Designing a minibinder against TsaE

The chemical problem at this site is to cover exposed aromatic side chains and pair with the edge of a β-strand without stranding the charged groups between them. Burying greasy surface tends to pay, while burying a charge without a partner is costly. The target is the tRNA threonylcarbamoyladenosine biosynthesis protein TsaE from Chloroflexota, and the binder is a 71-residue miniprotein.

Target sequence: MNSKIIKSKSAQETLMIGEKIASKLKGNEIILLFGELGSGKTTLSQGLIKGLGYEGWPRSPSFVIVKEYKVKYKIQHMDFYRLDDLASLLGFGIEDYLNMDSIKIIEWPEIGMELMNKEYLKINISKTKSNDNRIINITSVGNLNFNIK

Starting binder: MTLEEFQRMVERALEQLEEALPGSEIEFIRPPPARKGDRLLFVFSARRNGREERYHVLASPDEELKFRDRR

Predicted complex (target, then binder):
Amino acid sequence: MNSKIIKSKSAQETLMIGEKIASKLKGNEIILLFGELGSGKTTLSQGLIKGLGYEGWPRSPSFVIVKEYKVKYKIQHMDFYRLDDLASLLGFGIEDYLNMDSIKIIEWPEIGMELMNKEYLKINISKTKSNDNRIINITSVGNLNFNIK
Amino acid sequence: MTLEEFQRMVERALEQLEEALPGSEIEFIRPPPARKGDRLLFVFSARRNGREERYHVLASPDEELKFRDRR
């Protein structure tokens, strides 16, 4: 079983967890971020991107589906929130993006799960009773050899 | 979609990206590939402090393109 649960007490800790995950990436991973609105997916994404060496602008307009940039690796930060179904994903050619030699960070991946039959890192972020606390569940799926401590 | 509608969509997306990314040089890179349905994919380059980001925008002619920060 390649799964780990980490507790985060703040947005800053969530960011640092993203940075630690990034230190173990090889440059071709699919990373799927699950969680309800306001759970910290974007903060974790920013931590991942920062850990990969990117110091760019953190904001992304809601009408942007993919934000793409390169440091050591090509990074594609995707957000499927505005998409209604699998047909919408196929309509804009998501399979081409998934097949690129890049790190893909995907927020709200649920509608595209049928396309994720390869190795990926699943990260689920849950709120707790405390507004600042989060539970971050990291699962390596497929033959992806990934371990975060 | 007419050429005029296409040009207006590019102009609206450019304006919204300029507002969202102050200090960036933003350029429409090329026409989107053919798409099914009523939305087209547009690609813009934004350059700031020697770094390039590419923004892939999915939009239709009638769609309002306003910046919404999701954080």
């Amino acid at each position: 079983m390649n799964s780990k649960i980490i507790k985060s007490k703040s947005a800053q800790e969530t960011l640092m967890i993203g940075e630690k995950i990034a230190s173990k990436l090889k440059g071709n991973e699919i990373i799927l971020l699950f969680g309800e609105l306001g759970s910290g997916k974007t903060t974790l994404s920013q931590g991942l991107i920062k850990g990969l060496g990117y110091e760019g602008w953190p904001r992304s307009p809601s009408f942007v589906i993919v934000k793409e940039y390169k440091v050591k690796y090509k990074i594609q930060h995707m957000d499927f929130y505005r998409l209604d179904d699998l047909a919408s994903l196929l309509g804009f050619g998501i399979e081409d993006y998934l097949n690129m030699d890049s790190i893909k960070i995907i927020e709200w991946p649920e509608i595209g799960m049928e396309l994720m039959n390869k190795e990926y890192l699943k990260i689920n972020i849950s709120k707790t009773k405390s507004n600042d606390n989060r539970i971050i569940n990291i699962t390596s799926v497929g033959n992806l050899n990934f371990n975060i401590k | 979609m007419t050429l005029e509608e296409f040009q207006r969509m590019v102009e609206r997306a450019l304006e919204q990206l300029e507002e969202a990314l102050p200090g960036s040089e933003i350029e429409f890179i090329r026409p989107p590939p053919a798409r099914k349905g009523d939305r087209l994919l547009f690609v813009f380059s934004a350059r700031r402090n020697g770094r390039e980001e590419r923004y892939h925008v999915l939009a239709s002619p009638d769609e309002e393109l306003k910046f919404r920060d999701r954080r």

All structures here are predicted, and each verdict on binding is computed from them rather than measured. Every variant is built on the best design so far and compared with it. Residue numbers refer to the binder unless marked as the target's.

1. E15R+F67P+R70M is expected to improve binding. Helix position 15 has no steady target contact either way. In the tail, F67 packs on target R59 and P61, whereas proline only grazes target S62 and R82. M70 keeps arginine's packing on target Y81 but gives up the salt bridge to target D79. Meanwhile, L58 gains a backbone hydrogen bond with target F63, so better strand pairing may outweigh the losses. All three edits carry forward, with none individually credited.

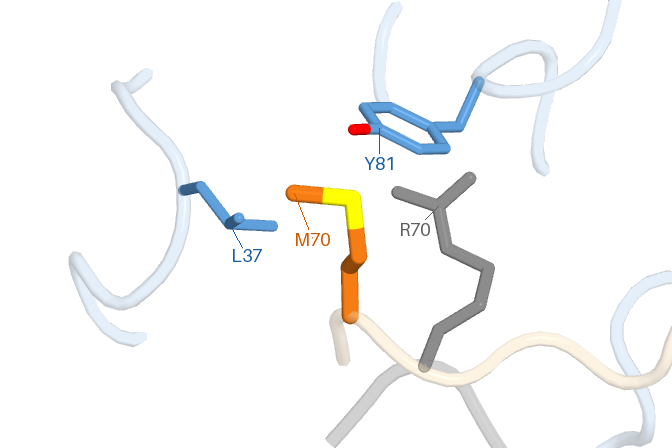
R70M near target L37 and Y81, with the old binder laid onto the new pose, the old side chain gray, the new one orange and target residues blue. The close-ups each come from a single predicted structure, whose polar contacts are dashed; a bond that most other predictions lack is treated as absent in the text.

2. The E53R+L58E+R68N variant probably binds the target far worse. In the binder's third strand, E53 forms a salt bridge with target K67 and L58 packs on target I65, while tail residue R68 hydrogen-bonds to target S62 through a backbone group. The variant has no reliable pose. Reversing one charge and putting another against a hydrophobic neighbor are both plausible causes.

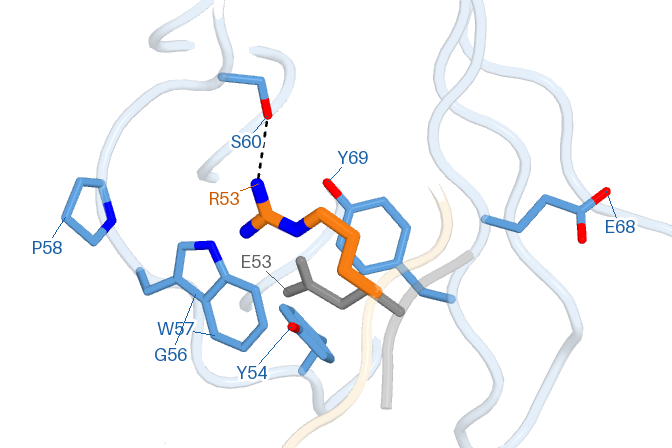
E53R with nearby target residues, including Y54, W57 and Y69.

3. E52F+R54Y+D69I has been compared with the best design so far, and its predicted binding is far worse. Before the edits, strand residue E52 only brushes target Y69, R54 pairs its backbone with target E68, and tail residue D69 forms a salt bridge with target R82. Isoleucine cannot supply that charge, but without a trustworthy model of the complex, the blame cannot be assigned.

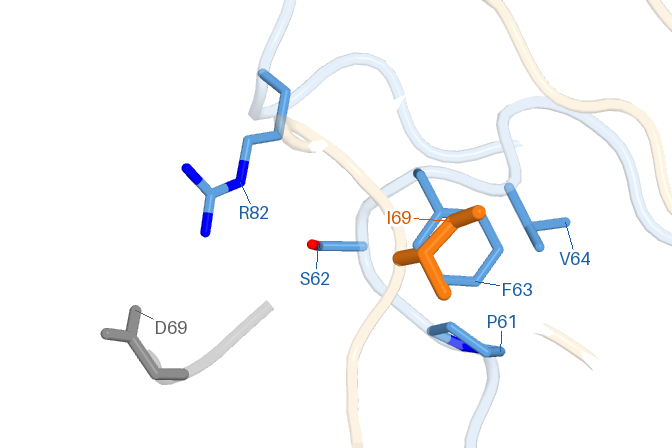
D69I near target S62, F63 and R82, with the variant laid onto the earlier design's pose.

4. Next to the best design so far, R51Y+V57L+R71K is predicted to bind worse. On the third strand, R51 lies against target Y54 and E55 and hydrogen-bonds to the latter's backbone, while V57 rests on target F63. Terminal R71 has no steady partner. The variant's placement is uncertain. Swapping valine for leucine could disturb the fit or the strand, since β-branched residues favor sheets, but tyrosine could also be responsible.

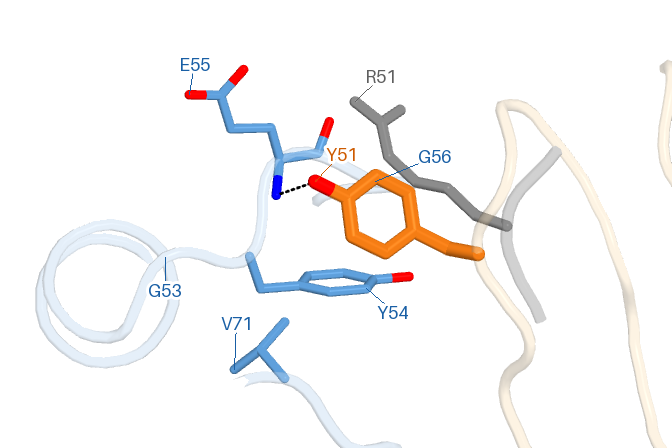
R51Y beside target Y54, E55 and G56.

5. E53I+H56W is expected to weaken binding. E53 has its salt bridge to target K67 and a hydrogen bond to target Y54. H56, in the middle of the paired strand, makes backbone bonds to target I65 and V66 and a hydrogen bond to target Y97. No dependable pose emerges for the variant. Isoleucine cannot replace glutamate's polar contacts, and tryptophan may be too large for histidine's place.

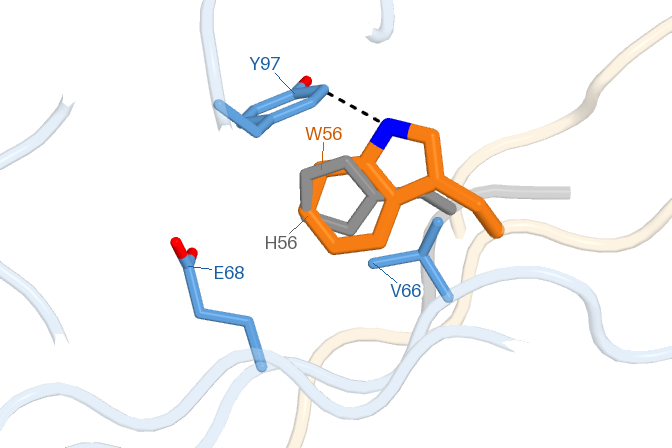
H56W among target V66, E68 and Y97.

6. The R51L variant probably binds the target about equally well. Leucine loses arginine's hydrogen bond to the target E55 backbone and makes only glancing contact with target E55 and G56. This single edit suggests that neither that bond nor the positive charge matters much here. It is not kept.

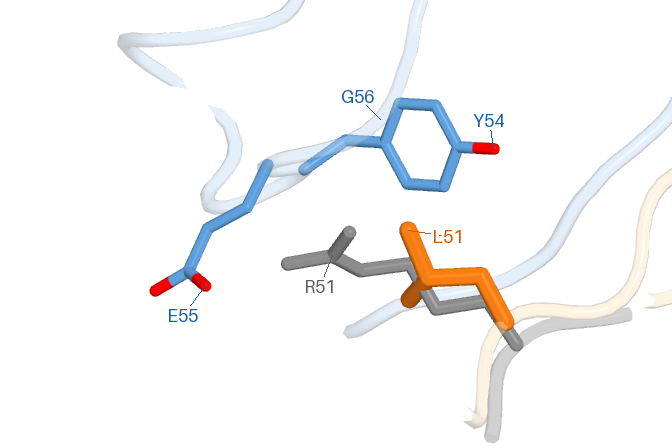
R51L next to target Y54, E55 and G56.

7. Set against the best design so far, Y55I+L58V is judged worse in predicted binding. Strand residue Y55 packs on target V64 and K67, and L58 reaches target I65 while pairing with the target F63 backbone. Both replacements suit a β-strand, yet the model cannot place the variant with confidence. The shorter valine may fall short of target I65, though the two edits cannot be separated.

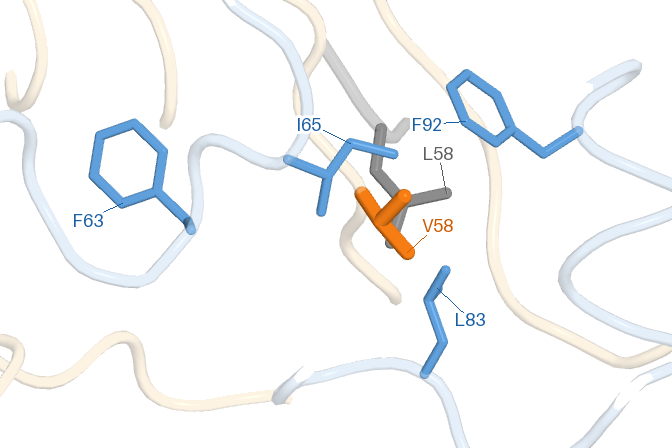
L58V near target F63, I65, L83 and F92.

8. Compared with the best design so far, R51I+R54L+Y55N is modelled to bind better. I51 loses arginine's hydrogen bond but packs along target Y54, E55 and G56. L54 keeps the backbone bond to target E68 and adds packing against it. N55 retains tyrosine's contact with target V64 and lets go of target K67. S24 and E53 also gain contact with target W57, so this end of the strand may sit more snugly. The three edits carry forward as a group.

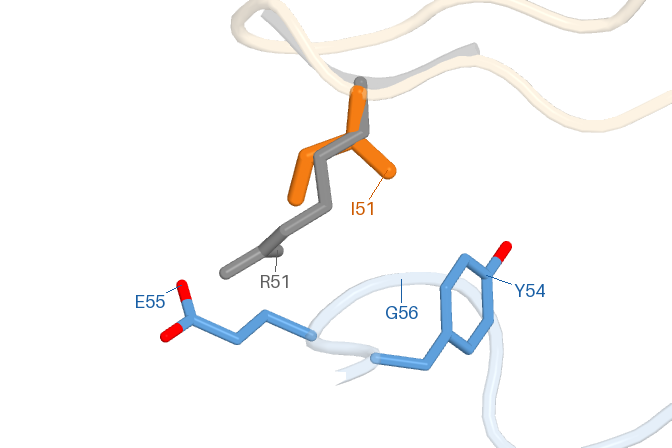
R51I alongside target Y54, E55 and G56.

9. L41W+A46V is expected to weaken binding. Both positions lie on the second strand. L41 fits against a hydrophobic cluster of target I65, F92 and Y97, of which tryptophan reaches only F92. V46 packs on target W57, which alanine hardly reaches. The binder shifts, gaining a few contacts elsewhere while I51 loses target E55 and G56. The bulky indole seems the likelier cause.

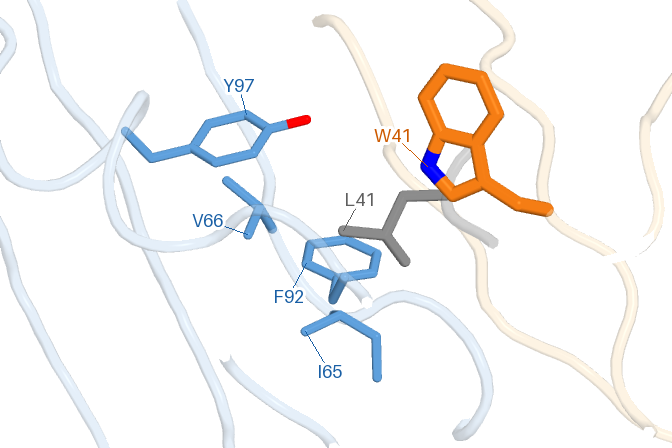
L41W by target I65, V66, F92 and Y97.

10. The D69Q variant probably binds the target worse. At this stage, tail residue D69 only skims target S60, P61 and S62, and glutamine makes no steady contact at all. Neighboring M70 also loses its packing on target S60 and P61. The short, charged aspartate may help position the tail, which would make it more useful than its light contacts suggest.

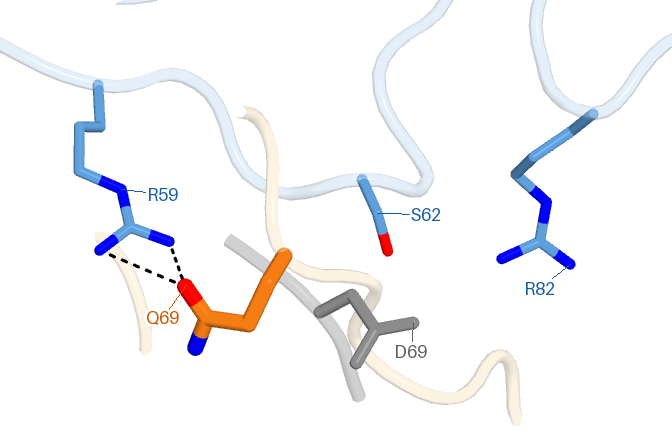
D69Q near target R59, S62 and R82.

11. E53R has been weighed against the best design so far, and its computed binding is far worse. Glutamate forms the salt bridge with target K67, hydrogen-bonds to target Y54 and packs on target W57 and Y69. With arginine, no credible pose remains. The likely reason is a longer, positive side chain facing a lysine. This edit alone could account for variant 2's result, which therefore says little about L58E or R68N.

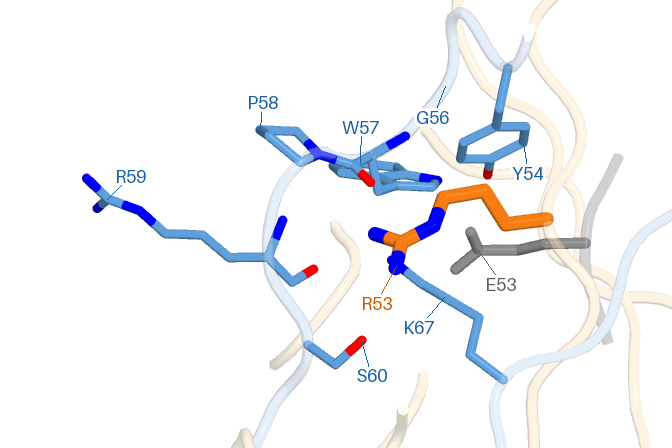
E53R near target Y54, W57 and K67, with the variant laid onto the earlier design's pose.

12. Next to the best design so far, A46V+R48K is predicted to bind better. Valine turns a marginal contact with target W57 into real packing, and K48, on the same strand, leans on that ring as arginine does. I51 now packs on target W57 too and E53 hydrogen-bonds to it, although L21 and S24 lose touch with it. A better fit around the indole is a reasonable explanation. Both edits carry forward, and valine's presence here points further toward L41W as the trouble in variant 9.

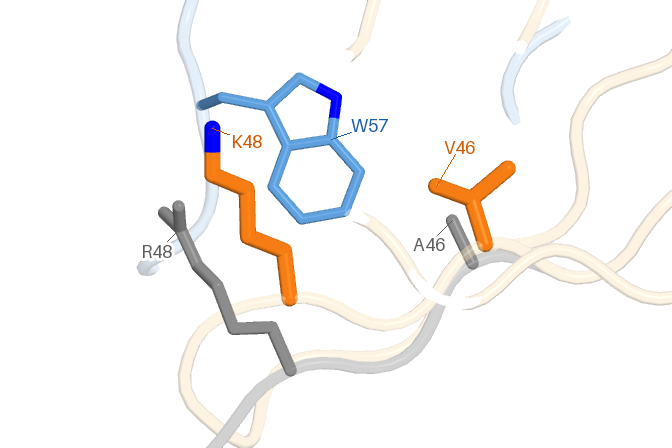
A46V and R48K beside target W57.

13. R35V+E53D is expected to weaken binding greatly. Loop residue R35 packs on target F92 and G93 and forms a salt bridge with target D96, whereas valine merely grazes target G91. D53 keeps the links to target K67 and Y54 but, being one carbon shorter, loses both the packing and the hydrogen bond with target W57. Either loss could matter, so conserving the charge at 53 is not enough to protect this pair of edits.

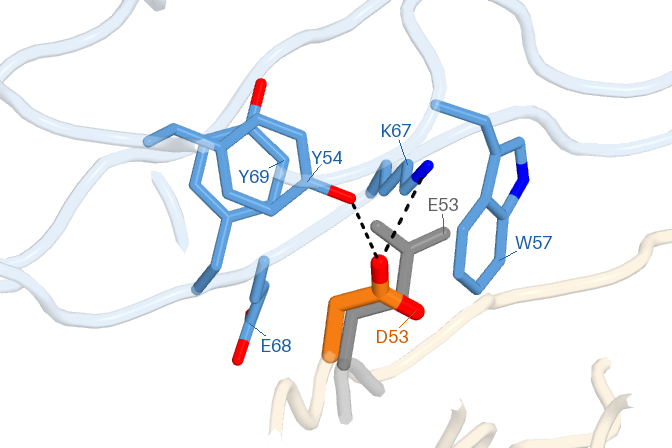
E53D among target Y54, W57, K67 and Y69.

14. The R35Y+L54Y+N55Q variant probably binds the target far worse. Y35 cannot form the salt bridge and only brushes target G91 and D96. On the strand, Y54 keeps the backbone bond to target E68 without leucine's packing, and Q55 touches target V64 as asparagine does. The I51 packing and E53 hydrogen bond on target W57 also disappear. Losing R35 and loosening the hold on target W57 echo variant 13, though neither effect is isolated.

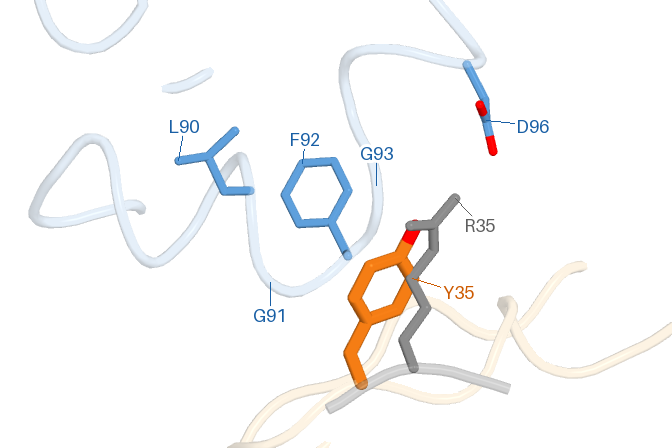
R35Y near target G91, F92, G93 and D96.

15. Against the best design so far, E53Q+N55W+K66M is judged far worse in predicted binding. Glutamine still hydrogen-bonds to target Y54 and packs on target W57, but the salt bridge with target K67 is gone. W55 spreads beyond target V64 onto S60, P61 and K67. In the tail, M66 loses K66's backbone-mediated hydrogen bonds with target S62 and R82. The added aromatic surface apparently does not make up for the lost polar contacts.

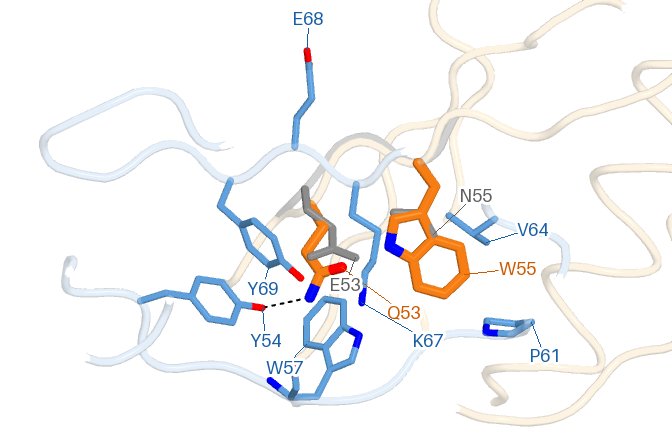
E53Q and N55W with nearby target residues, including Y54, W57, V64 and K67.

16. Relative to the best design so far, Q16A is modelled to bind better. This helix position packs on target F63 as either glutamine or alanine. L58 loses its packing on that ring and L65 its contact with target R82, but D69 gains backbone and side-chain hydrogen bonds with target S62. A small, helix-favoring methyl group may suit the phenyl ring better than a flexible amide and let the tail settle. The edit is kept.

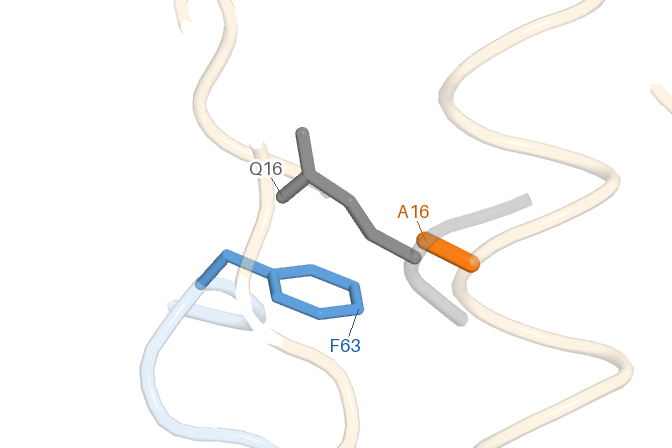
Q16A next to target F63.

Variant 16 is the best design overall. It carries E15R+Q16A+A46V+R48K+R51I+R54L+Y55N+F67P+R70M, has a confidently modelled interface, and is predicted to bind far better than the starting binder.

Final binder: MTLEEFQRMVERALRALEEALPGSEIEFIRPPPARKGDRLLFVFSVRKNGIEELNHVLASPDEELKPRDMR

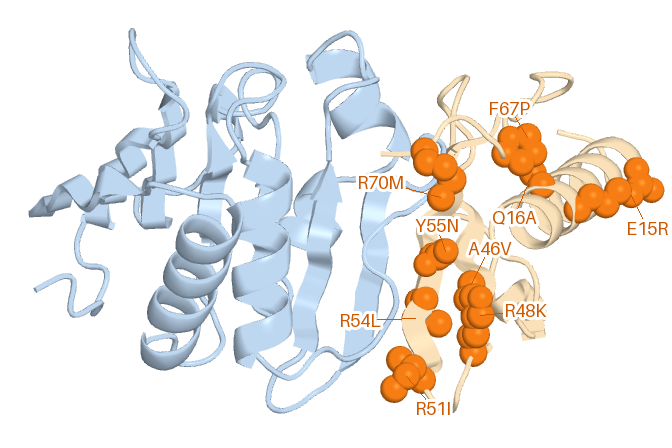
The whole final complex, with the target pale blue, the binder pale orange and side chains that differ from the start shown as orange spheres.

For this target, the predictions favor a binder strand that pairs with the target backbone at F63, I65, V66 and E68, here through L58, H56 and L54. The clearest side-chain preference is glutamate at 53, which has both the charge for target K67 and the reach for target Y54 and W57. Every variant replacing it fares worse, although only arginine is tested alone.

Around that anchor, the models favor modest, mostly nonpolar side chains. V46, I51 and K48 surround target W57, while A16, L17, V57 and L65 cover target F63. L41 fits the cluster of target I65, F92 and Y97, with H56 hydrogen-bonding to that tyrosine. In the tail, aspartate at 69 is preferred to glutamine and ends up bonded to target S62, while R71 pairs with target D79. R35 looks worth keeping, though it has no steady contact in the final model and is never edited alone.

The predictions argue against a positive charge at 53 and against adding bulk just to gain surface. Every variant that introduces an aromatic residue is computed to bind worse, with the caveat that each also carries other edits.